The target is a DUF1653 domain-containing protein from Micrococcaceae.

Target sequence: MTTTTLLDTPAVGARYRRHSTGRIWHVTRICDSGLIALTEDFYGCEARDYVSLTDFADAYEPAT

Starting antibody Fv, numbered sequentially along each chain: VH: EVQLVESGGGLVQPGRSLRLSCTASGFTFSKYAMDWVRQAPGKGLEWVAEILSVSNIGHTEYAESVKGRFTISRDDSKSIVYLQMNSLRTEDTALYYCTRPPYDEEEKTYKTYFDVWGKGTTVTVSS VL: DIQMTQSPSSVSASVGDRVTITCRASQSILFMLNWYQQKPGKAPKLLIYKASTLQSGVPSRFSGSGSGTDFTLTISSLQPEDFASYFCQQGFWGPFTFGGGTKVEME

Every structure and binding outcome here is a computed prediction, and none has been measured.

Heavy Tyr110 pairs its backbone with that of target Arg48 and rests on target Tyr50. Light Phe92 lies against target His26 and Thr39, with a backbone hydrogen bond to the latter. Hypothetically, would changing heavy tyrosine 110 to aspartate and light phenylalanine 92 to serine make binding worse or better?

Prediction: Worse. The variant cannot be placed reliably on the target, so there are no new contacts to read. Losing both aromatic rings probably removes useful packing, though neither edit can be blamed alone. The starting design remains the incumbent, our best so far.

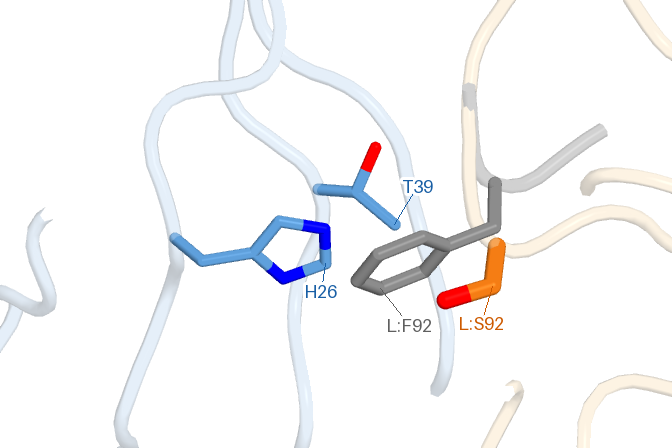
Light phenylalanine 92 to serine, with the old side chain gray, the new one orange, and target His26 and Thr39 blue. In every panel, a dashed line is a polar contact in that particular model; the discussion ignores those that don't recur across predictions.

Heavy Leu52, in CDR-H2, also leans on target Tyr50. What would changing heavy leucine 52 to alanine mean for target engagement?

Prediction: Probably weaker engagement. Again no dependable binding arrangement emerges. Alanine is likely too short to cover the tyrosine ring, so leucine stays.

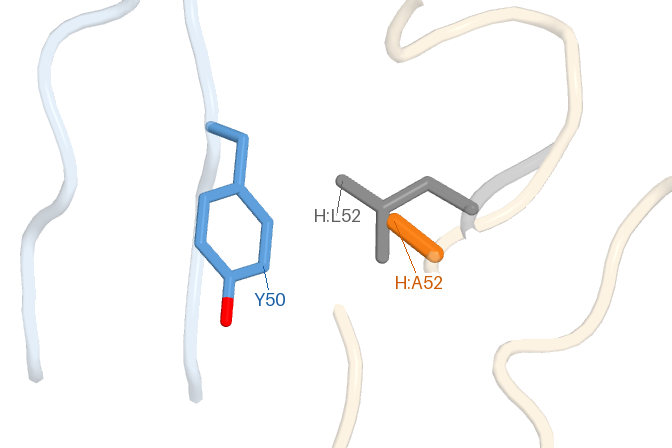
Heavy leucine 52 to alanine, beside target Tyr50.

Return to light Phe92, in CDR-L3 against target His26 and Thr39. Does light phenylalanine 92 to proline help or hurt?

Prediction: It helps, and this variant becomes the incumbent. Proline touches only target Thr39, while light Trp93 moves from target Thr28 to His26 and light Gly94 loses its backbone bond to target Arg29. Proline restricts the backbone, so it may hold the loop in a better-fitting shape.

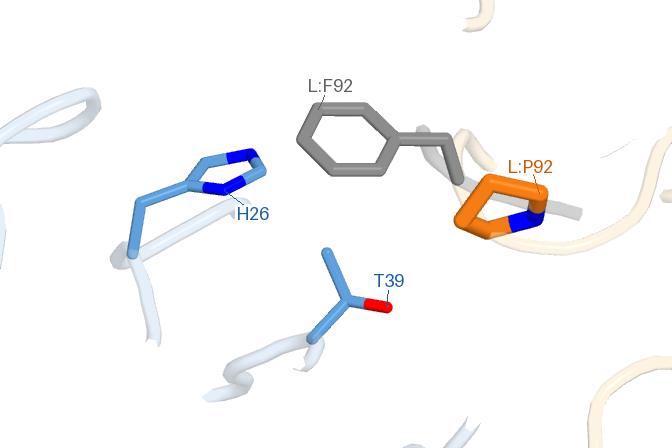
Light phenylalanine 92 to proline, with target His26 and Thr39.

Heavy Ser55, in CDR-H2, makes no lasting contact with the target. How does binding shift, if at all, on changing heavy serine 55 to glutamate?

Prediction: It doesn't shift appreciably. Glutamate finds no partner either, which may explain the indifference, although heavy Asn56 stops packing against target Tyr50. The incumbent keeps serine.

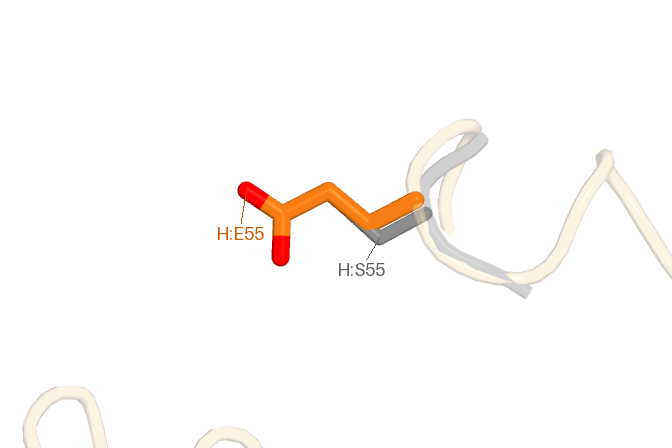
Heavy serine 55 to glutamate, with no target residue near enough to draw.

Light Phe31, in CDR-L1, contacts target Tyr43, and light Pro92 contacts target Thr39. In the model, do light phenylalanine 31 to tyrosine and light proline 92 to tyrosine tighten or loosen the complex?

Prediction: They loosen it, and both are dropped. Light Tyr31 keeps the same partner, light Tyr92 hydrogen-bonds to target His26 and Thr39, and light Trp93 returns to target Thr28. Losing the loop shape set by proline may outweigh the new bonds, but the edits are not separated.

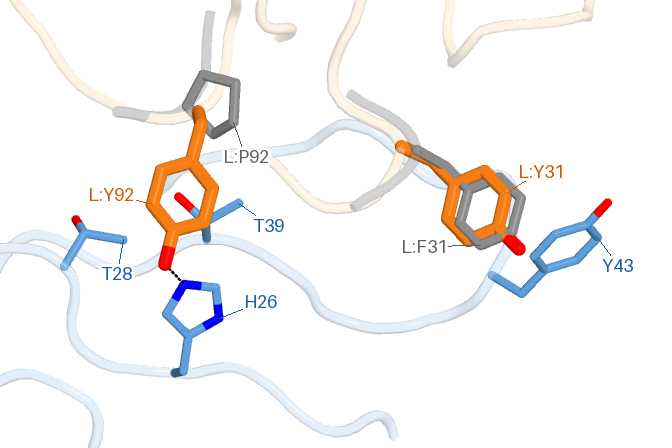
Light proline 92 to tyrosine and phenylalanine 31 to tyrosine, with target His26, Thr28, Thr39 and Tyr43.

Heavy Gly58 has no regular partner, while light Met32 lies against target Glu46. Would heavy glycine 58 to isoleucine, together with light methionine 32 to serine, make binding worse or better?

Prediction: Better, and both edits enter the incumbent. Light Ser32 hydrogen-bonds to target Glu46 through backbone and side chain, and heavy Ile58 grazes target Ser33. CDR-H2 contacts also rearrange: heavy Val54 settles on target Leu35 and Tyr50, heavy Ser55 bonds to target Asp55, and heavy Asn56 leaves target Tyr50. The gain could come from a polar partner for the glutamate, the new hydrophobic packing, or both.

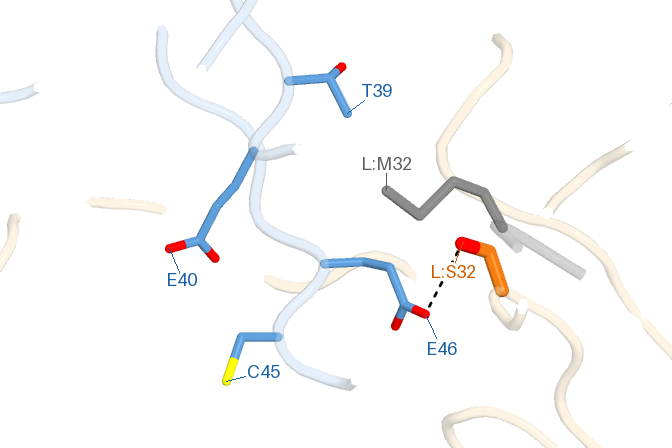
Light methionine 32 to serine, with target Thr39, Glu40, Cys45 and Glu46.

Heavy Ser55 now bonds to target Asp55, and light Pro92 only brushes target Thr39. What follows for engagement from heavy serine 55 to lysine plus light proline 92 to phenylalanine?

Prediction: Probably weaker engagement, so the incumbent stands. Lysine forms a salt bridge with target Asp55, and phenylalanine covers target His26 and Thr39. However, light Ser32 loses target Glu46 to CDR-H3, and light Lys50 loses its bond to target Gly44. Attractive local contacts may come at the cost of the light chain's fit.

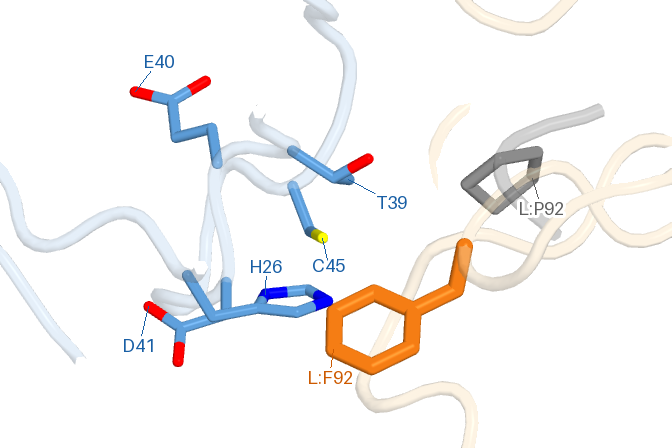
Light proline 92 to phenylalanine, with target His26, Thr39, Glu40, Asp41 and Cys45.

Consider light Pro92 alone, with its faint touch on target Thr39. Which way, if any, does binding shift with light proline 92 to tyrosine?

Prediction: It shifts downward, and proline stays. Tyrosine meets target His26, Thr39 and Cys45 and hydrogen-bonds to target Asp41, but light Ser32 loses its side-chain bond to target Glu46. This single edit suggests that proline's compact, rigid shape is worth more here than an aromatic ring's reach.

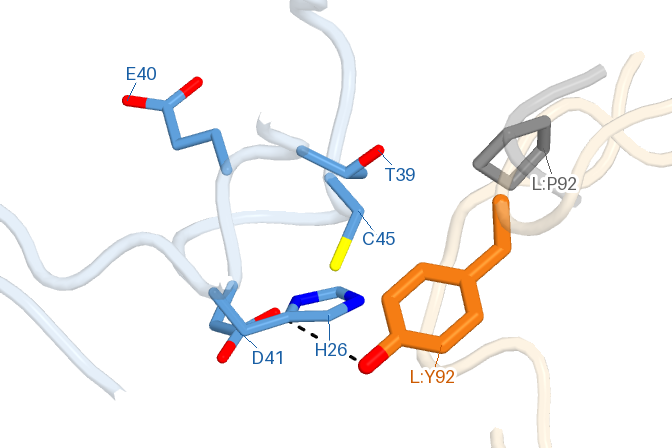
Light proline 92 to tyrosine, with target His26, Thr39, Glu40, Asp41 and Cys45.

Heavy Ser55 still offers its hydroxyl to target Asp55. Does heavy serine 55 to glycine tighten or loosen the modelled complex?

Prediction: Neither; it fares about the same, and the incumbent is retained. The hydrogen bond disappears, so it probably contributes little, as often happens when water can take a partner's place.

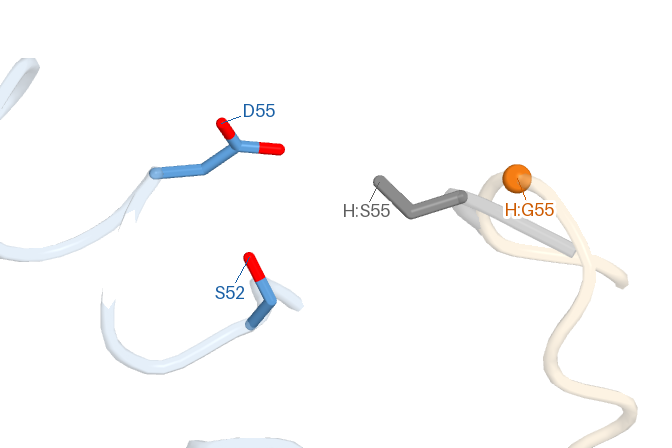
Heavy serine 55 to glycine, with target Ser52 and Asp55.

Heavy Ser55 bonds to target Asp55, light Trp93 rests on target His26, and light Gly91 and Pro95 have no consistent contacts. Suppose we change heavy serine 55 to glutamate, light glycine 91 to asparagine, light tryptophan 93 to asparagine and light proline 95 to leucine. Would binding be worse or better?

Prediction: Better, and all four are carried forward. Light Asn93 hydrogen-bonds to target His26, light Asn91 just reaches target Arg48, and light Leu95 finds no partner. Heavy Glu55 sits near the like charge of target Asp55, an apparently tolerable cost. A polar partner may suit the histidine better than a bulky ring, but no single edit can claim the gain.

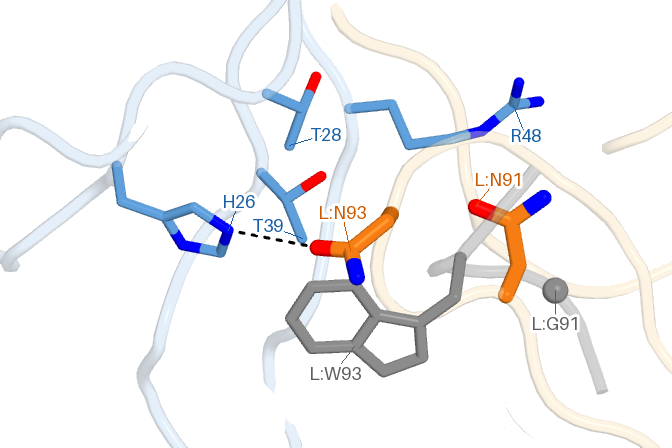
Light tryptophan 93 to asparagine and glycine 91 to asparagine, with target His26, Thr28, Thr39 and Arg48.

Target Arg48 forms a salt bridge with heavy Glu50 and lies against light Phe96. What is the consequence for engagement of heavy glutamate 50 to glutamine with light phenylalanine 96 to glutamine?

Prediction: Probably weaker engagement, and neither edit is kept. Heavy Gln50 merely skims target Tyr50, and light Gln96 loses steady contact. Target Arg48 gains bonds to light Asn91 but also parts from heavy Lys111 and Thr112. Neutral amides seem a poor replacement for a negative charge and an aromatic face around this arginine.

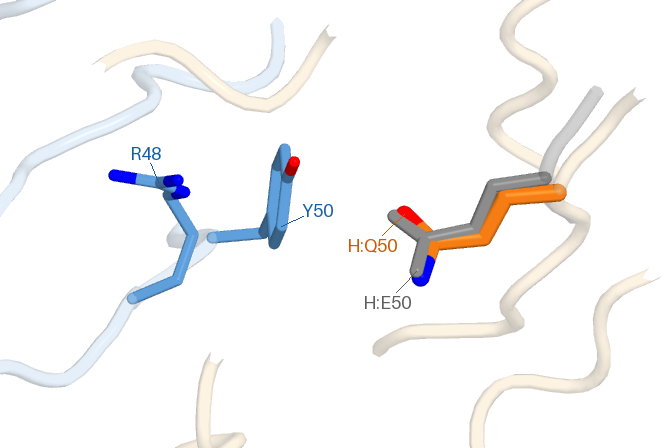
Heavy glutamate 50 to glutamine, with target Arg48 and Tyr50.

Heavy Leu52 and Tyr110 both contact target Tyr50, and heavy Tyr110 also holds target Arg48. Do heavy leucine 52 to phenylalanine and heavy tyrosine 110 to phenylalanine help or hurt?

Prediction: They hurt, leaving the incumbent in place. Both positions keep their partners, but heavy His59 comes off target Tyr50 and light Lys50 off target Gly44, while CDR-H3 gains contacts with target Glu46. The larger ring at heavy 52 may crowd its neighbours, though the contacts do not settle the cause.

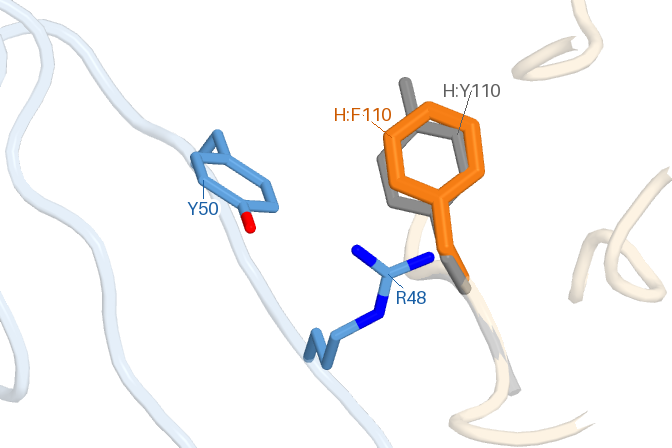
Heavy tyrosine 110 to phenylalanine, with target Arg48 and Tyr50.

Heavy Ile57 sits on target Leu35, and heavy His59 on target Cys31 and Tyr50. Heavy Pro101 grazes target Arg48, and light Asn93 bonds to target His26. How does binding shift with heavy isoleucine 57 to leucine, heavy histidine 59 to phenylalanine, heavy proline 101 to tyrosine and light asparagine 93 to glutamine?

Prediction: It shifts sharply downward, and the variant is discarded. Heavy Leu57 and Phe59 broaden their packing, and heavy Tyr101 hydrogen-bonds to target Arg48 and Tyr50. Yet light Gln93 loses target His26, heavy Val54 loses target Tyr50, and heavy Lys111 loses its backbone bond to target Arg48. Added bulk may distort the centre of the interface, but the blame cannot be apportioned.

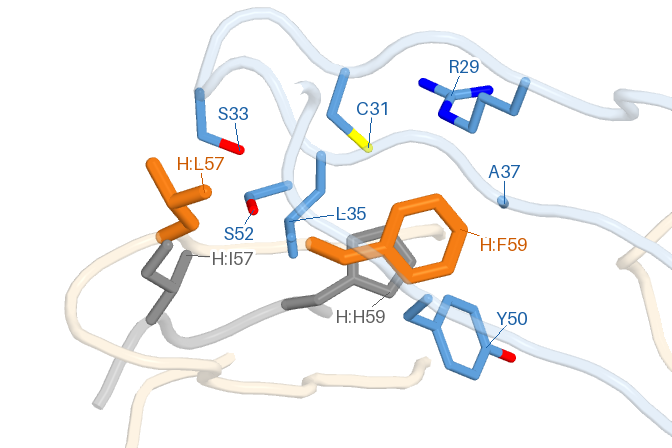
Heavy histidine 59 to phenylalanine and isoleucine 57 to leucine, with target Arg29, Cys31, Ser33, Leu35, Ala37, Tyr50 and Ser52.

Heavy Glu50 pairs with target Arg48, heavy Ile57 touches target Leu35, and light Ser32 bonds to target Glu46. In CDR-H3, heavy Glu107 forms a salt bridge with target Arg18 and a hydrogen bond with target Ser20. What happens to engagement with heavy glutamate 50 to aspartate, heavy isoleucine 57 to histidine, heavy glutamate 107 to arginine and light serine 32 to asparagine?

Prediction: Probably much weaker engagement, so none is adopted. The modelled complex is too uncertain to interpret. An arginine facing target Arg18 should be repelled, and the shorter aspartate may fall short of target Arg48, but these are chemical guesses.

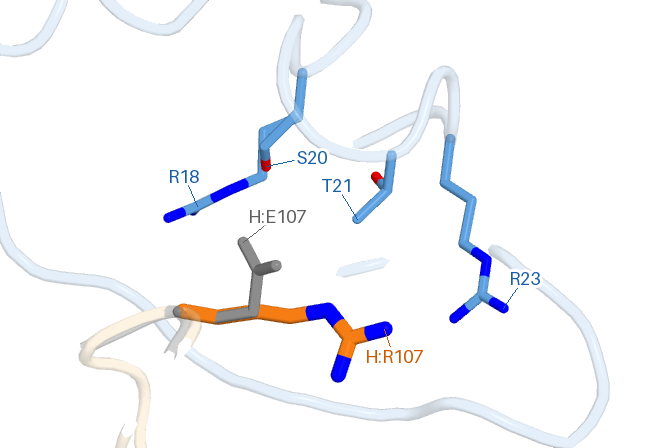
Heavy glutamate 107 to arginine, with target Arg18, Ser20, Thr21 and Arg23.

Heavy Tyr110 lies against target Arg48 and Tyr50, while light Leu30 scarcely reaches target Asp41 and Glu46. Do heavy tyrosine 110 to phenylalanine and light leucine 30 to histidine help or hurt?

Prediction: Neither, and the incumbent holds. Phenylalanine stops packing against target Arg48 but keeps the backbone bond and its contact with target Tyr50. Light His30 has no stable partner. The hydroxyl at heavy 110 looks dispensable, which casts suspicion on heavy Phe52 in the earlier pair.

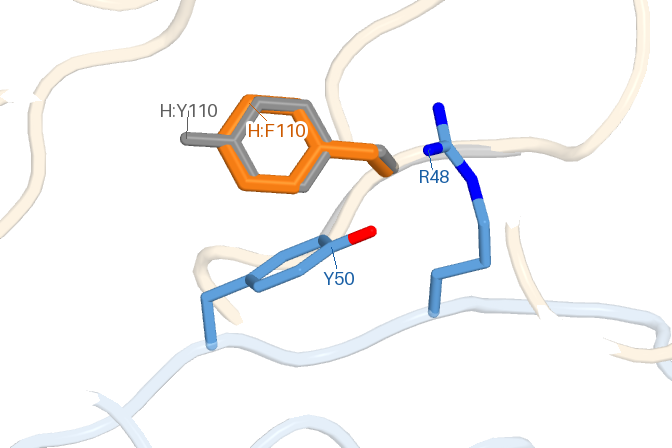
Heavy tyrosine 110 to phenylalanine, beside target Arg48 and Tyr50.

Heavy Lys111 hydrogen-bonds to target Arg48 through its backbone. Does binding shift with heavy lysine 111 to glutamate?

Prediction: It doesn't shift noticeably, and lysine stays. Glutamate makes the same bond. The charge reversal is probably tolerated because this contact does not use the side chain.

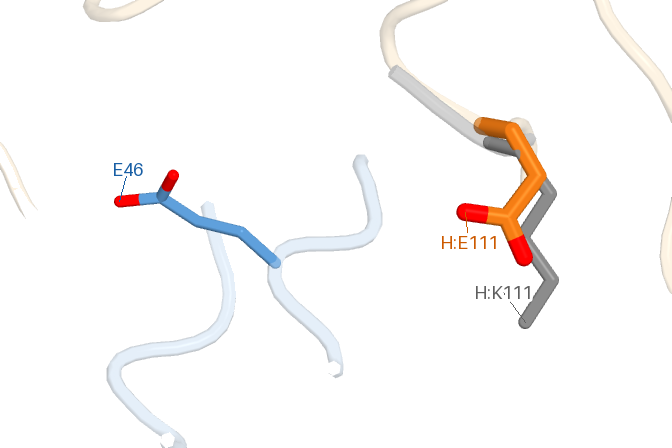
Heavy lysine 111 to glutamate, with target Glu46.

Heavy Glu55 sits near the negative charge of target Asp55, and heavy Tyr110 rests on target Arg48 and Tyr50. In the model, do heavy glutamate 55 to lysine and heavy tyrosine 110 to lysine tighten or loosen the complex?

Prediction: They loosen it, and both are set aside. Heavy Lys55 gains a salt bridge to target Asp55, and heavy Lys110 keeps the tyrosine's partners. However, target Arg48 loses its contacts with heavy Glu50, heavy Lys111 and light Phe96. A positive charge beside that arginine plausibly displaces it, although the edits are not tested separately.

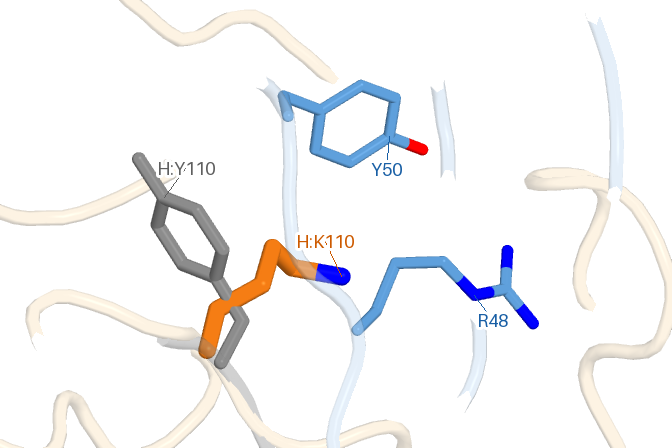
Heavy tyrosine 110 to lysine, with target Arg48 and Tyr50.

The incumbent is therefore the best design overall, carrying heavy Glu55 and Ile58 and light Ser32, Asn91, Pro92, Asn93 and Leu95. It is predicted to bind far better than the starting design, with moderate confidence in its modelled interface.

Final sequence: VH: EVQLVESGGGLVQPGRSLRLSCTASGFTFSKYAMDWVRQAPGKGLEWVAEILSVENIIHTEYAESVKGRFTISRDDSKSIVYLQMNSLRTEDTALYYCTRPPYDEEEKTYKTYFDVWGKGTTVTVSS VL: DIQMTQSPSSVSASVGDRVTITCRASQSILFSLNWYQQKPGKAPKLLIYKASTLQSGVPSRFSGSGSGTDFTLTISSLQPEDFASYFCQQNPNGLFTFGGGTKVEME

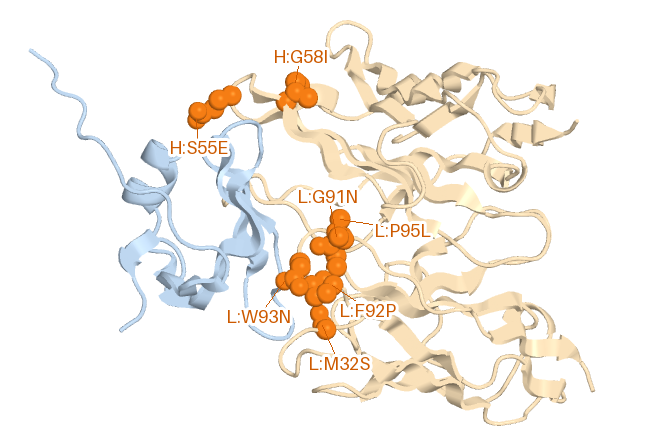
The whole final complex, with the target pale blue, the binder pale orange, and side chains that differ from the start as orange spheres.

What, then, does this target want from a binder? The predictions favor an interface built around target Arg48 and Tyr50. The arginine takes a glutamate at heavy 50, an aromatic ring at light 96 and backbone bonds from heavy 110 and 111. The tyrosine takes leucine at heavy 52 and an aromatic ring at heavy 110, with heavy Val54, Ile57 and His59 extending the packing toward target Leu35 and Cys31. Acidic side chains at heavy 61 and 107 meet target Arg29 and Arg18, though neither is tested alone.

On the light chain, the predictions favor proline at 92, the only gain isolated by a single edit. Small polar side chains at light 32 and 93, facing target Glu46 and His26, belong to favorable combinations. Heavy 55 and 111 appear tolerant of change.

The predictions argue against aromatic bulk at light 92 and a shortened side chain at heavy 52. Less directly, they disfavor a larger ring at heavy 52, a charge at heavy 110, and loss of the glutamates at heavy 50 and 107. Above all, they favor preserving the fit around target Arg48 and Tyr50 over adding contacts that disturb it.